# Fitting a minibinder to an anti-sigma factor antagonist

A protein surface that mixes oily side chains with hydroxyls and charges is awkward to cover. Burying the hydrocarbon pays, but each polar group stripped of water needs a new partner. This site, on an anti-sigma factor antagonist from Actinomycetota, posed that problem for a 90-residue minibinder. All structures and binding outcomes here were predicted by computation, not measured.

Target: MDTFGTTASRSNGTAVVAVRGDVDLYTAPRLWEEIDAAIAGTPHELVIDLSGVSFLDSSGLSVLVKAHKRLRPVEGTVVIRGAAEQVYMALEISKLTSVLTVEAPARRSAT

Starting binder: PSEAEEIAGYVMYRVVMLSDREDPDIDLEEFERELDEVEEFLRENPGARPEILEAFREYRRFAVENFPEDGLAEDEHRAFDRLFSLLQRQ

Predicted complex (target, then binder):
């Protein structure tokens, strides 16, 4: 049907939620359900892997903020991994890089 | 960053944080006060384009109507997304 999907794993206090496809008004609730389940284990670190995400709108940003707010009381952190350039710039412009830990876009040791 | 980029960043940050209303201790009065701060910033900042202020007011109307429910309401989402799009284009 659509290409949206999530997978989750957990190891040593780190939960990883990998996302693929578009994150929009219709898929954001499905993403949140997976994140909410991961947070239930009270991880020290929740990694949201966006490397498979082709599009992320305001619904997606809201989900990331909600994850941050749910982990803050238990001192957990949210790490954004693999954001494509356009998604990364949206996070930077909106100052979410000051709230979330956003890994730089993948680069092949180009420096 | 340019003045336009700083304005966009401030407004986007405030609106994104306001779109999630999971904090049970914030009431409507406090929510509207935070919205007032953003609107005043846009009204009094000569670098802010008028269409951004108009888009923010539309978002605000739906956000207040939907309070305390989070930002998944369809009307609020569309208004937020329109505002977000305008801010990205500067």
């Amino acid at each position: 049907m659509d290409t949206f999907g999530t997978t989750a794993s957990r190891s040593n206090g780190t939960a990883v939620v990998a996302v693929r496809g578009d994150v929009d008004l219709y898929t954001a609730p499905r993403l949140w359900e997976e994140i909410d389940a991961a947070i239930a284990g009270t991880p020290h670190e929740l990694v949201i892997d966006l490397s498979g995400v082709s599009f992320l709108d305001s619904s997606g940003l809201s989900v990331l903020v909600k994850a941050h707010k749910r982990l803050r009381p238990v001192e957990g952190t949210v790490v954004i991994r693999g954001a494509a350039e356009q998604v990364y710039m949206a996070l930077e412009i909106s100052k979410l890089t000051s709230v979330l830990t956003v890994e730089a876009p993948a680069r092949r040791s180009a420096t | 960053p340019s003045e336009a980029e700083e304005i966009a960043g401030y407004v986007m940050y405030r609106v994104v944080m306001l779109s999630d209303r999971e904090d049970p201790d914030i009431d409507l009065e406090e929510f509207e006060r935070e919205l007032d701060e953003v609107e005043e910033f846009l009204r009094e900042n000569p670098g802010a384009r008028p269409e951004i202020l108009e888009a923010f007011r539309e978002y605000r109307r739906f956000a207040v109507e939907n309070f305390p429910e989070d930002g998944l309401a369809e009307d609020e989402h569309r208004a937020f997304d329109r505002l977000f799009s305008l801010l990205q284009r500067q």

Initially, binder helix 1 lay against target residues including L61, V65 and L96, helix 4 reached the target's L25 and S58, and acidic binder loops met its K66, K69 and R70. Each trial made replacements in the parent, meaning the best design so far.

## Trial 1: E22S and D70S

Two binder loop acids became serines. E22 had rested against target K66 and formed a salt bridge with target R70, while D70 had paired with K66. As far as binding the target goes, the pair was predicted to be beneficial, and it entered the parent.

S22 only grazed its old partners, S70 made no lasting contact, and binder E74 settled against target L25. Exposed salt bridges may have been worth little here, since water competes for their charges.

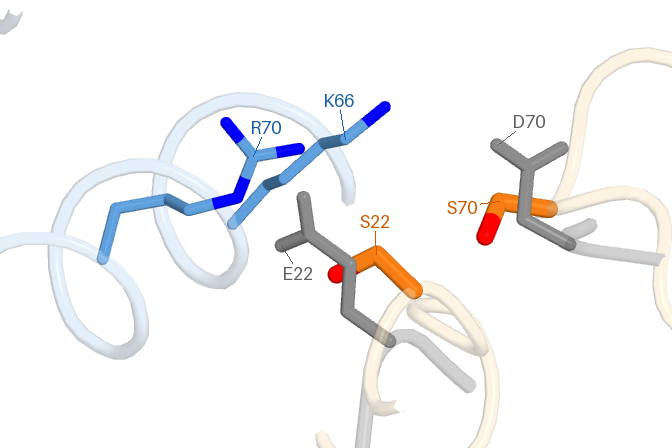
E22S and D70S near target K66 and R70, with old side chains gray, new ones orange and target residues blue. Throughout, dashed lines are the polar contacts of just the one model drawn; the description keeps to bonds found in a majority of the models.

## Trial 2: H77Q and F84Y

In helix 4, binder H77 had touched target L25 and hydrogen-bonded to D57, while binder F84 had met target L61 and A90. With these replacements, the binder was expected to bind far less strongly, and the parent stayed.

No reliable bound arrangement emerged. Losing the histidine ring or bringing a hydroxyl into an oily patch could each have hurt.

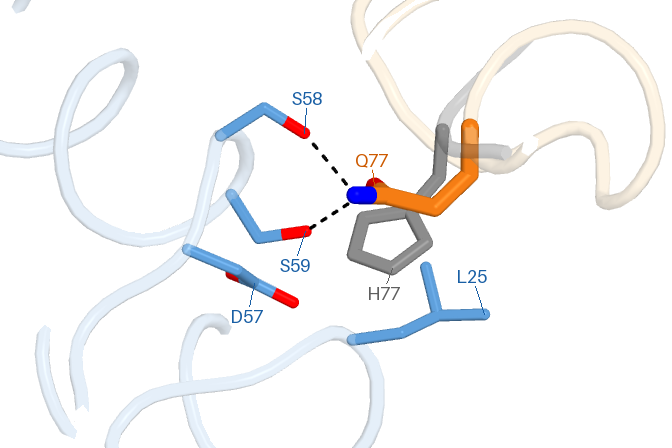
H77Q beside target L25, D57, S58 and S59.

## Trial 3: M17S and A73K

Binder M17, in helix 1, had leaned on target V65 and shared a backbone hydrogen bond with K69. Binder loop residue A73 had skimmed target L25. For binding to the target, the pair was computed to be detrimental, and it was dropped.

The complex could not be modelled with confidence, though serine plausibly left V65 less covered.

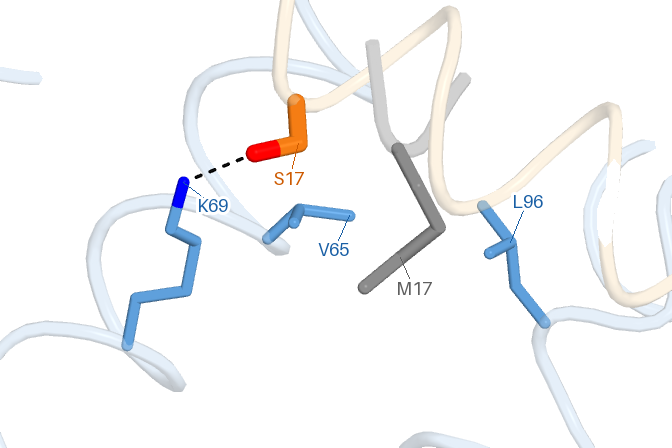
M17S with target V65, K69 and L96.

## Trial 4: D20E, L72F, A73E and H77Y

Binder loop residue D20 had touched target K66 and held K69 by a salt bridge and a backbone hydrogen bond. Binder L72, H77 and, faintly, A73 had met target L25, with H77 also bonding to target D57. As far as predicted binding goes, the set was about neutral, so the parent remained.

E20 and Y77 preserved the polar links, and F72 moved onto target A28, S59 and V63. E73 made no stable contact, and binder E74 and F84 lost target L25 and A90, respectively. Gains and losses may have cancelled.

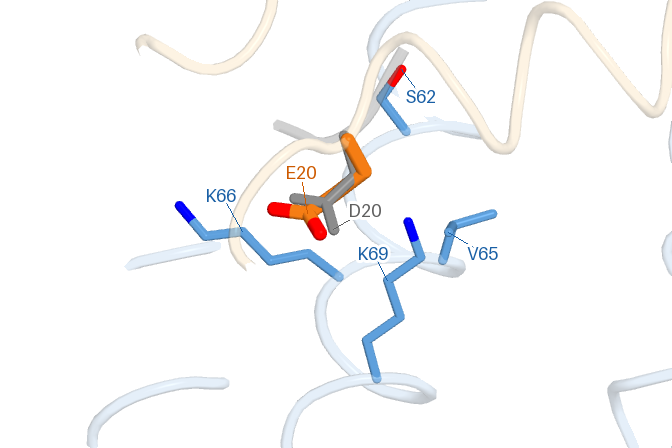
D20E among target S62, V65, K66 and K69.

## Trial 5: Q88M

Binder Q88, in helix 4, had only brushed target A90. With methionine there, the binder was predicted to bind about as strongly, and the replacement was not kept.

M88 reached target I93 while binder M12 lost it, suggesting a simple exchange of hydrophobic contacts.

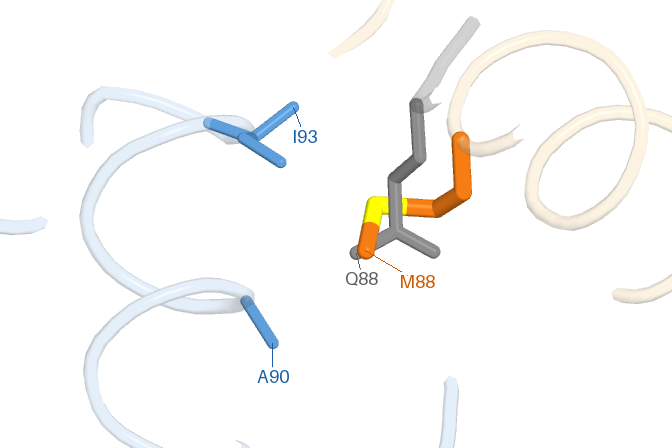
Q88M near target A90 and I93.

## Trial 6: G9S, Y13F, F80L and Q88M

In binder helix 1, G9 had scarcely reached target I93, S94 and K95, and Y13 had lain against K95. In helix 4, F80 had covered target S58 and Q88 had grazed target A90. For binding to the target, the set was modelled as beneficial, and all four were carried forward.

S9 hydrogen-bonded to the backbone of I93 and touched K95, while F13 met target K95 and V99. L80 stayed on S58, M88 covered A90 and I93, and binder F84 traded A90 for S58. The new bond and extra hydrophobic contact probably helped, but no single replacement could be credited.

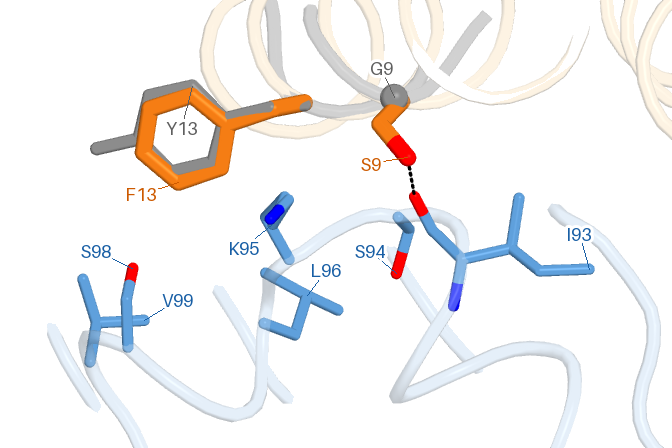
Y13F and G9S with target I93, S94, K95 and V99.

## Trial 7: D20I, E74L, D81N and F84M

Binder D20 had engaged target K66 and K69, and E74 had touched target L25. Binder D81 had hydrogen-bonded to the side chain and backbone of target S58, close to the like-charged D57. Binder F84 had covered target S58 and L61. As far as binding goes, the set was predicted to be strongly detrimental, and it was discarded.

I20 shifted to target S62 and V65, and both it and binder M17 lost their bonds to K69. L74 hardly reached L25, N81 lost the bond to the S58 backbone, and M84 lost L61. Shedding so much polar bonding was a likely cost.

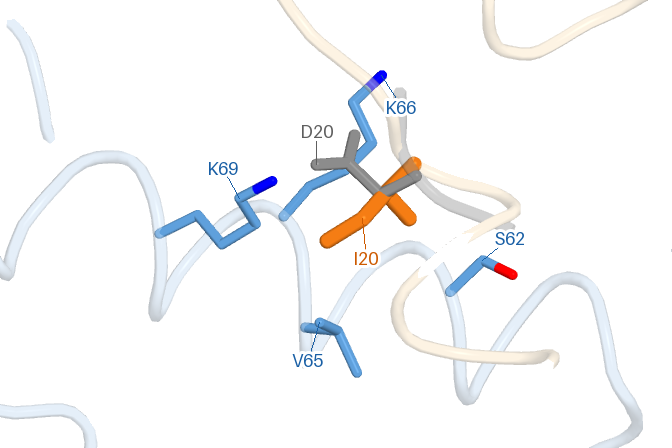
D20I among target S62, V65, K66 and K69.

## Trial 8: A8P

Binder A8, in helix 1, had made no persistent target contact. With proline there, the binder was expected to bind less strongly, so alanine stayed.

P8 just brushed target I93, which explained little. Proline lacks a backbone NH and may have disturbed the helix.

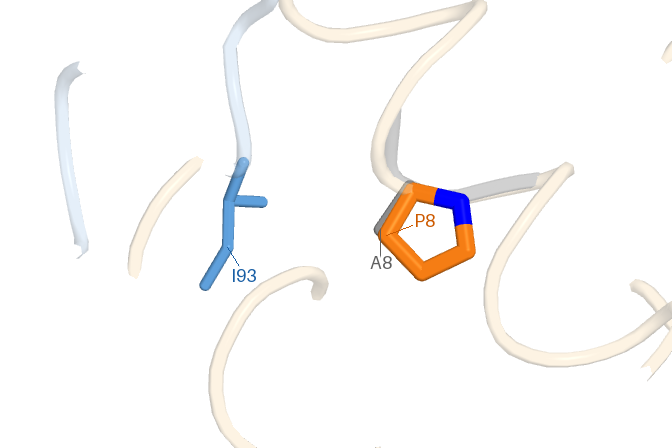
A8P near target I93.

## Trial 9: D81Y

Binder D81 had bonded to target S58 while sitting beside the negative charge of target D57. For binding to the target, D81Y was computed to be strongly detrimental, and it was rejected.

Y81 rested against D57 but no longer bonded to S58. Those bonds apparently outweighed any charge repulsion, although the ring's bulk may also have hurt.

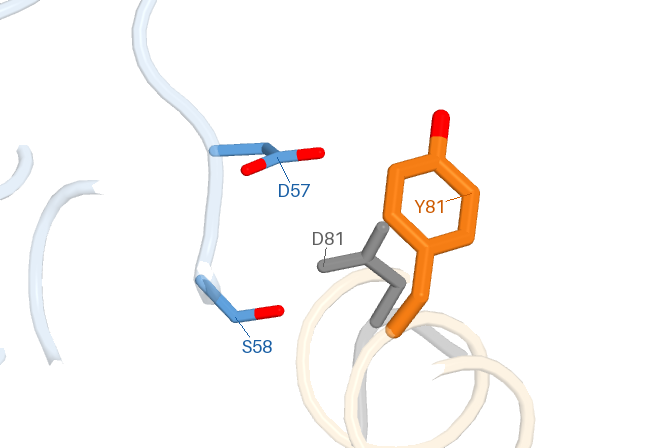
D81Y beside target D57 and S58.

## Trial 10: E34R

Binder E34, in helix 2, had made no lasting contact with the target. As far as binding goes, this charge reversal was predicted to be strongly beneficial, and it joined the parent.

R34 made no lasting contact either, so contacts did not explain the gain. An effect on the binder's fold or overall charge was possible.

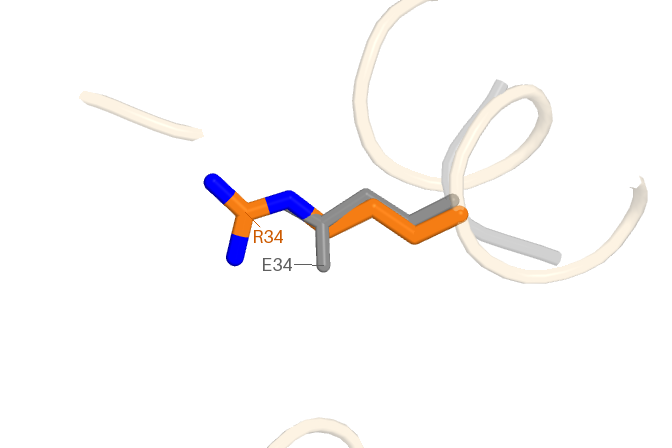
E34R, with no target residue close enough to draw.

## Trial 11: A8D, V16T, D81Q and F84Y

Binder A8 had grazed target I93, and V16 had nestled among target L61, V65 and L96. Binder D81 had bonded to target S58, and F84 had covered target S58 and L61. So edited, the binder was predicted to bind far less strongly, and the parent stood.

D8 had no stable contact and T16 lost V65, whereas Q81 and Y84 kept their partners. Threonine's hydroxyl may have suited the oily patch poorly. Keeping the S58 bonds did not rescue the set.

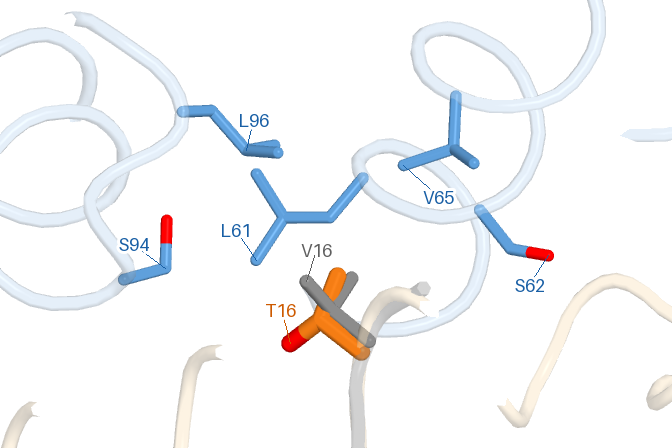
V16T facing target L61, V65 and L96.

## Trial 12: D20E, E74L, L80F and F84Y

Binder D20 had engaged target S62, K66 and K69, while E74 had touched target L25 and hydrogen-bonded to Y26. Binder L80 and F84 had covered target S58, with F84 also on target L61. For binding to the target, the set was modelled as strongly detrimental, and none of it was kept.

E20 retained K69 and F80 retained S58, but E20 and binder S19 lost their bonds to S62. L74 gave up Y26, and Y84 merely grazed target A90. Since D20E had appeared in a neutral set, the helix 4 replacements seemed likelier causes.

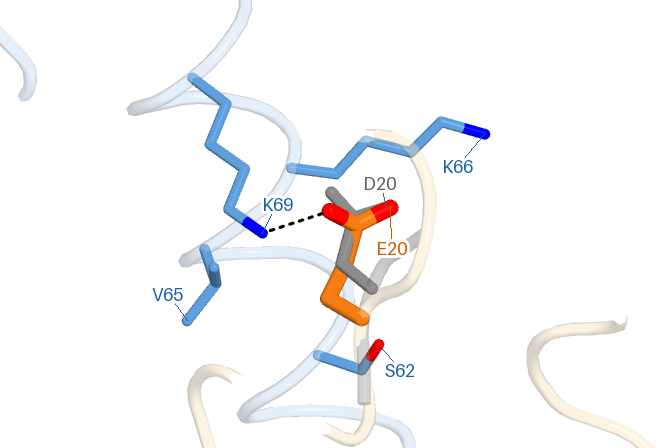
D20E with target S62, V65, K66 and K69.

## Trial 13: A8Y and L72F

Binder A8 and L72 had lightly touched target I93 and L25, respectively. As far as binding goes, the pair was computed to be strongly detrimental, leaving the parent unchanged.

Y8 found no steady partner, while F72 spread across target L25, A28, P29, S59 and V63. Binder D20 gained a salt bridge to target K66, but V16 lost target V65. The larger rings may have shifted helix 1, buying peripheral contact at the expense of central packing.

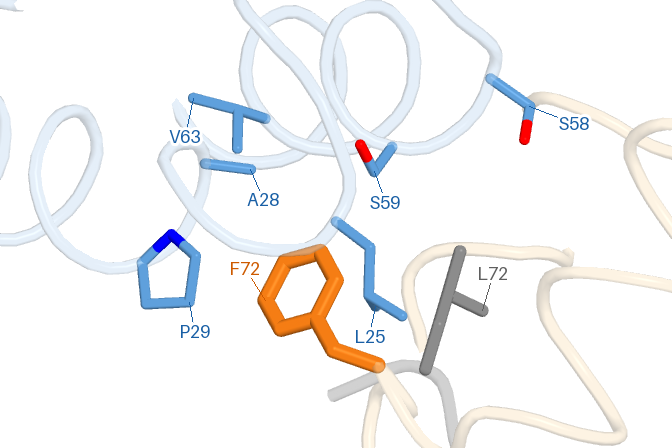
L72F among target L25, A28, P29, S59 and V63.

## Trial 14: S9D, M17Y, S19V and L72I

Binder S9 and S19 had hydrogen-bonded to target I93 and S62, respectively. M17 had met target V65 and K69, and L72 had skimmed target L25. With these replacements, the binder was expected to bind far less strongly, and they were dropped.

The binder's placement was too uncertain to read contacts from. Removing both serine hydroxyls was one plausible cause.

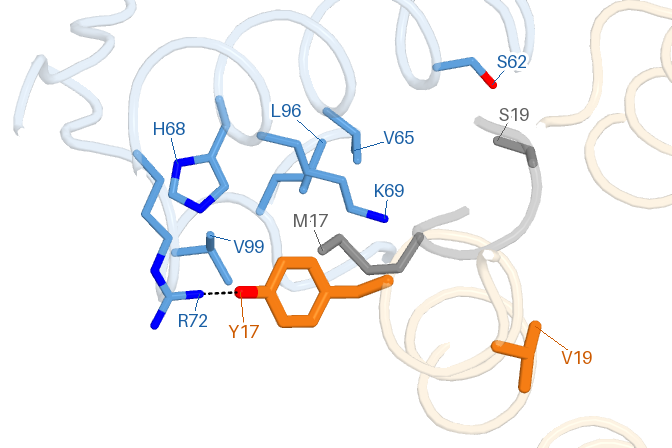
M17Y and S19V near target S62, V65, H68 and K69.

## Trial 15: M12S

Binder M12, in helix 1, had rested on target S94. For binding to the target, M12S was predicted to be detrimental, so methionine stayed.

S12 still touched S94 and binder M88 gained target I93, but V16 lost target V65. Methionine's bulk may have helped seat the helix.

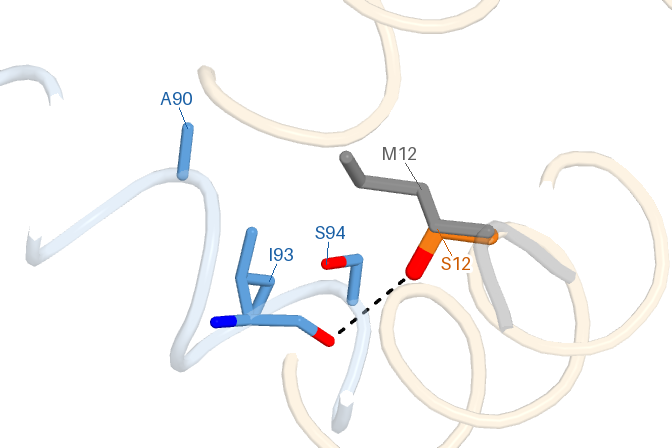
M12S near target A90, I93 and S94.

## Trial 16: S9V, L72Y, E74I and D81Q

Binder S9, E74 and D81 had hydrogen-bonded to target I93, Y26 and S58, respectively, and L72 had brushed target L25. As far as binding goes, the set was modelled as strongly detrimental, and the parent was retained.

V9 and I74 still touched the target but lost their hydrogen bonds. Y72 met target L25 and A28, and Q81 kept S58. Binder V16 lost target V65, and D20 lost its backbone bond to target K69. The added packing probably could not repay these losses.

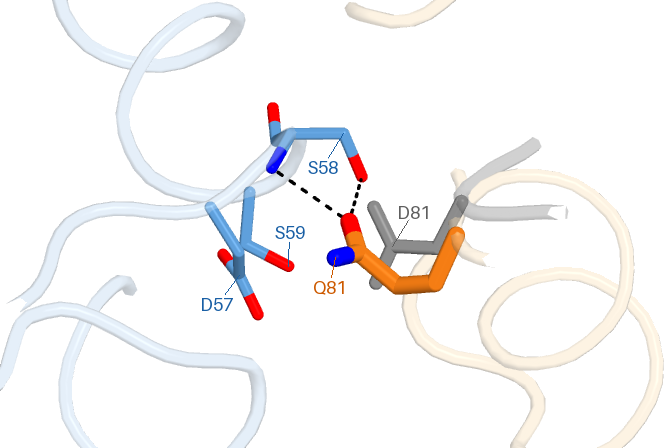
D81Q beside target D57, S58 and S59.

## The resulting design

The best design came from trial 10. It carried G9S, Y13F, E22S, E34R, D70S, F80L and Q88M, and was predicted to bind far better than the start, with a confidently modelled interface.

Final binder: PSEAEEIASYVMFRVVMLSDRSDPDIDLEEFERRLDEVEEFLRENPGARPEILEAFREYRRFAVENFPESGLAEDEHRALDRLFSLLMRQ

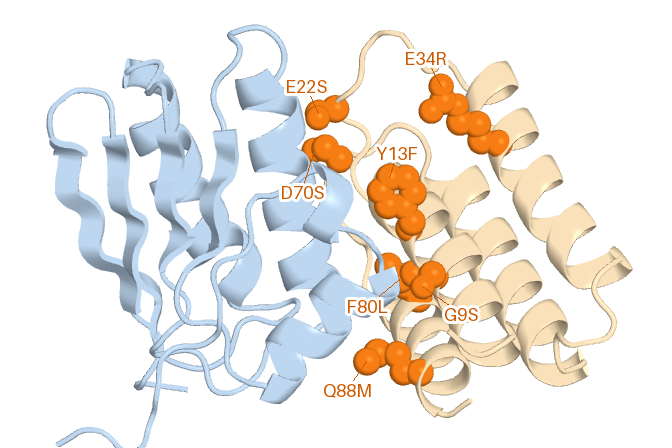
The final complex, with the target pale blue, the binder pale orange and side chains that differ from the start as orange spheres.

## What this target wants

The predictions favored a hydrophobic face on binder helix 1: V16 against target L61, V65 and L96, flanked by the binder's bulky M12, F13 and M17. On helix 4, they favored nonpolar L80, F84 and M88 over target S58, L61 and A90.

Around that packing, they favored specific polar partners: binder serines 9 and 19 for the target's I93 backbone and S62, an acid at 20 for target K69, E74 for target Y26, a hydrogen-bonding ring at 77 for target D57, and D81 for target S58. Binder R34 helped without steady contact.

The clearest replacements to avoid were A8P, M12S and D81Y, each predicted to weaken binding alone. Every set that replaced binder F84 or D81, or made E74 hydrophobic, also fared far worse, though other replacements could have shared the blame. Neither extra contact area nor the removal of an apparent charge clash guaranteed a better prediction.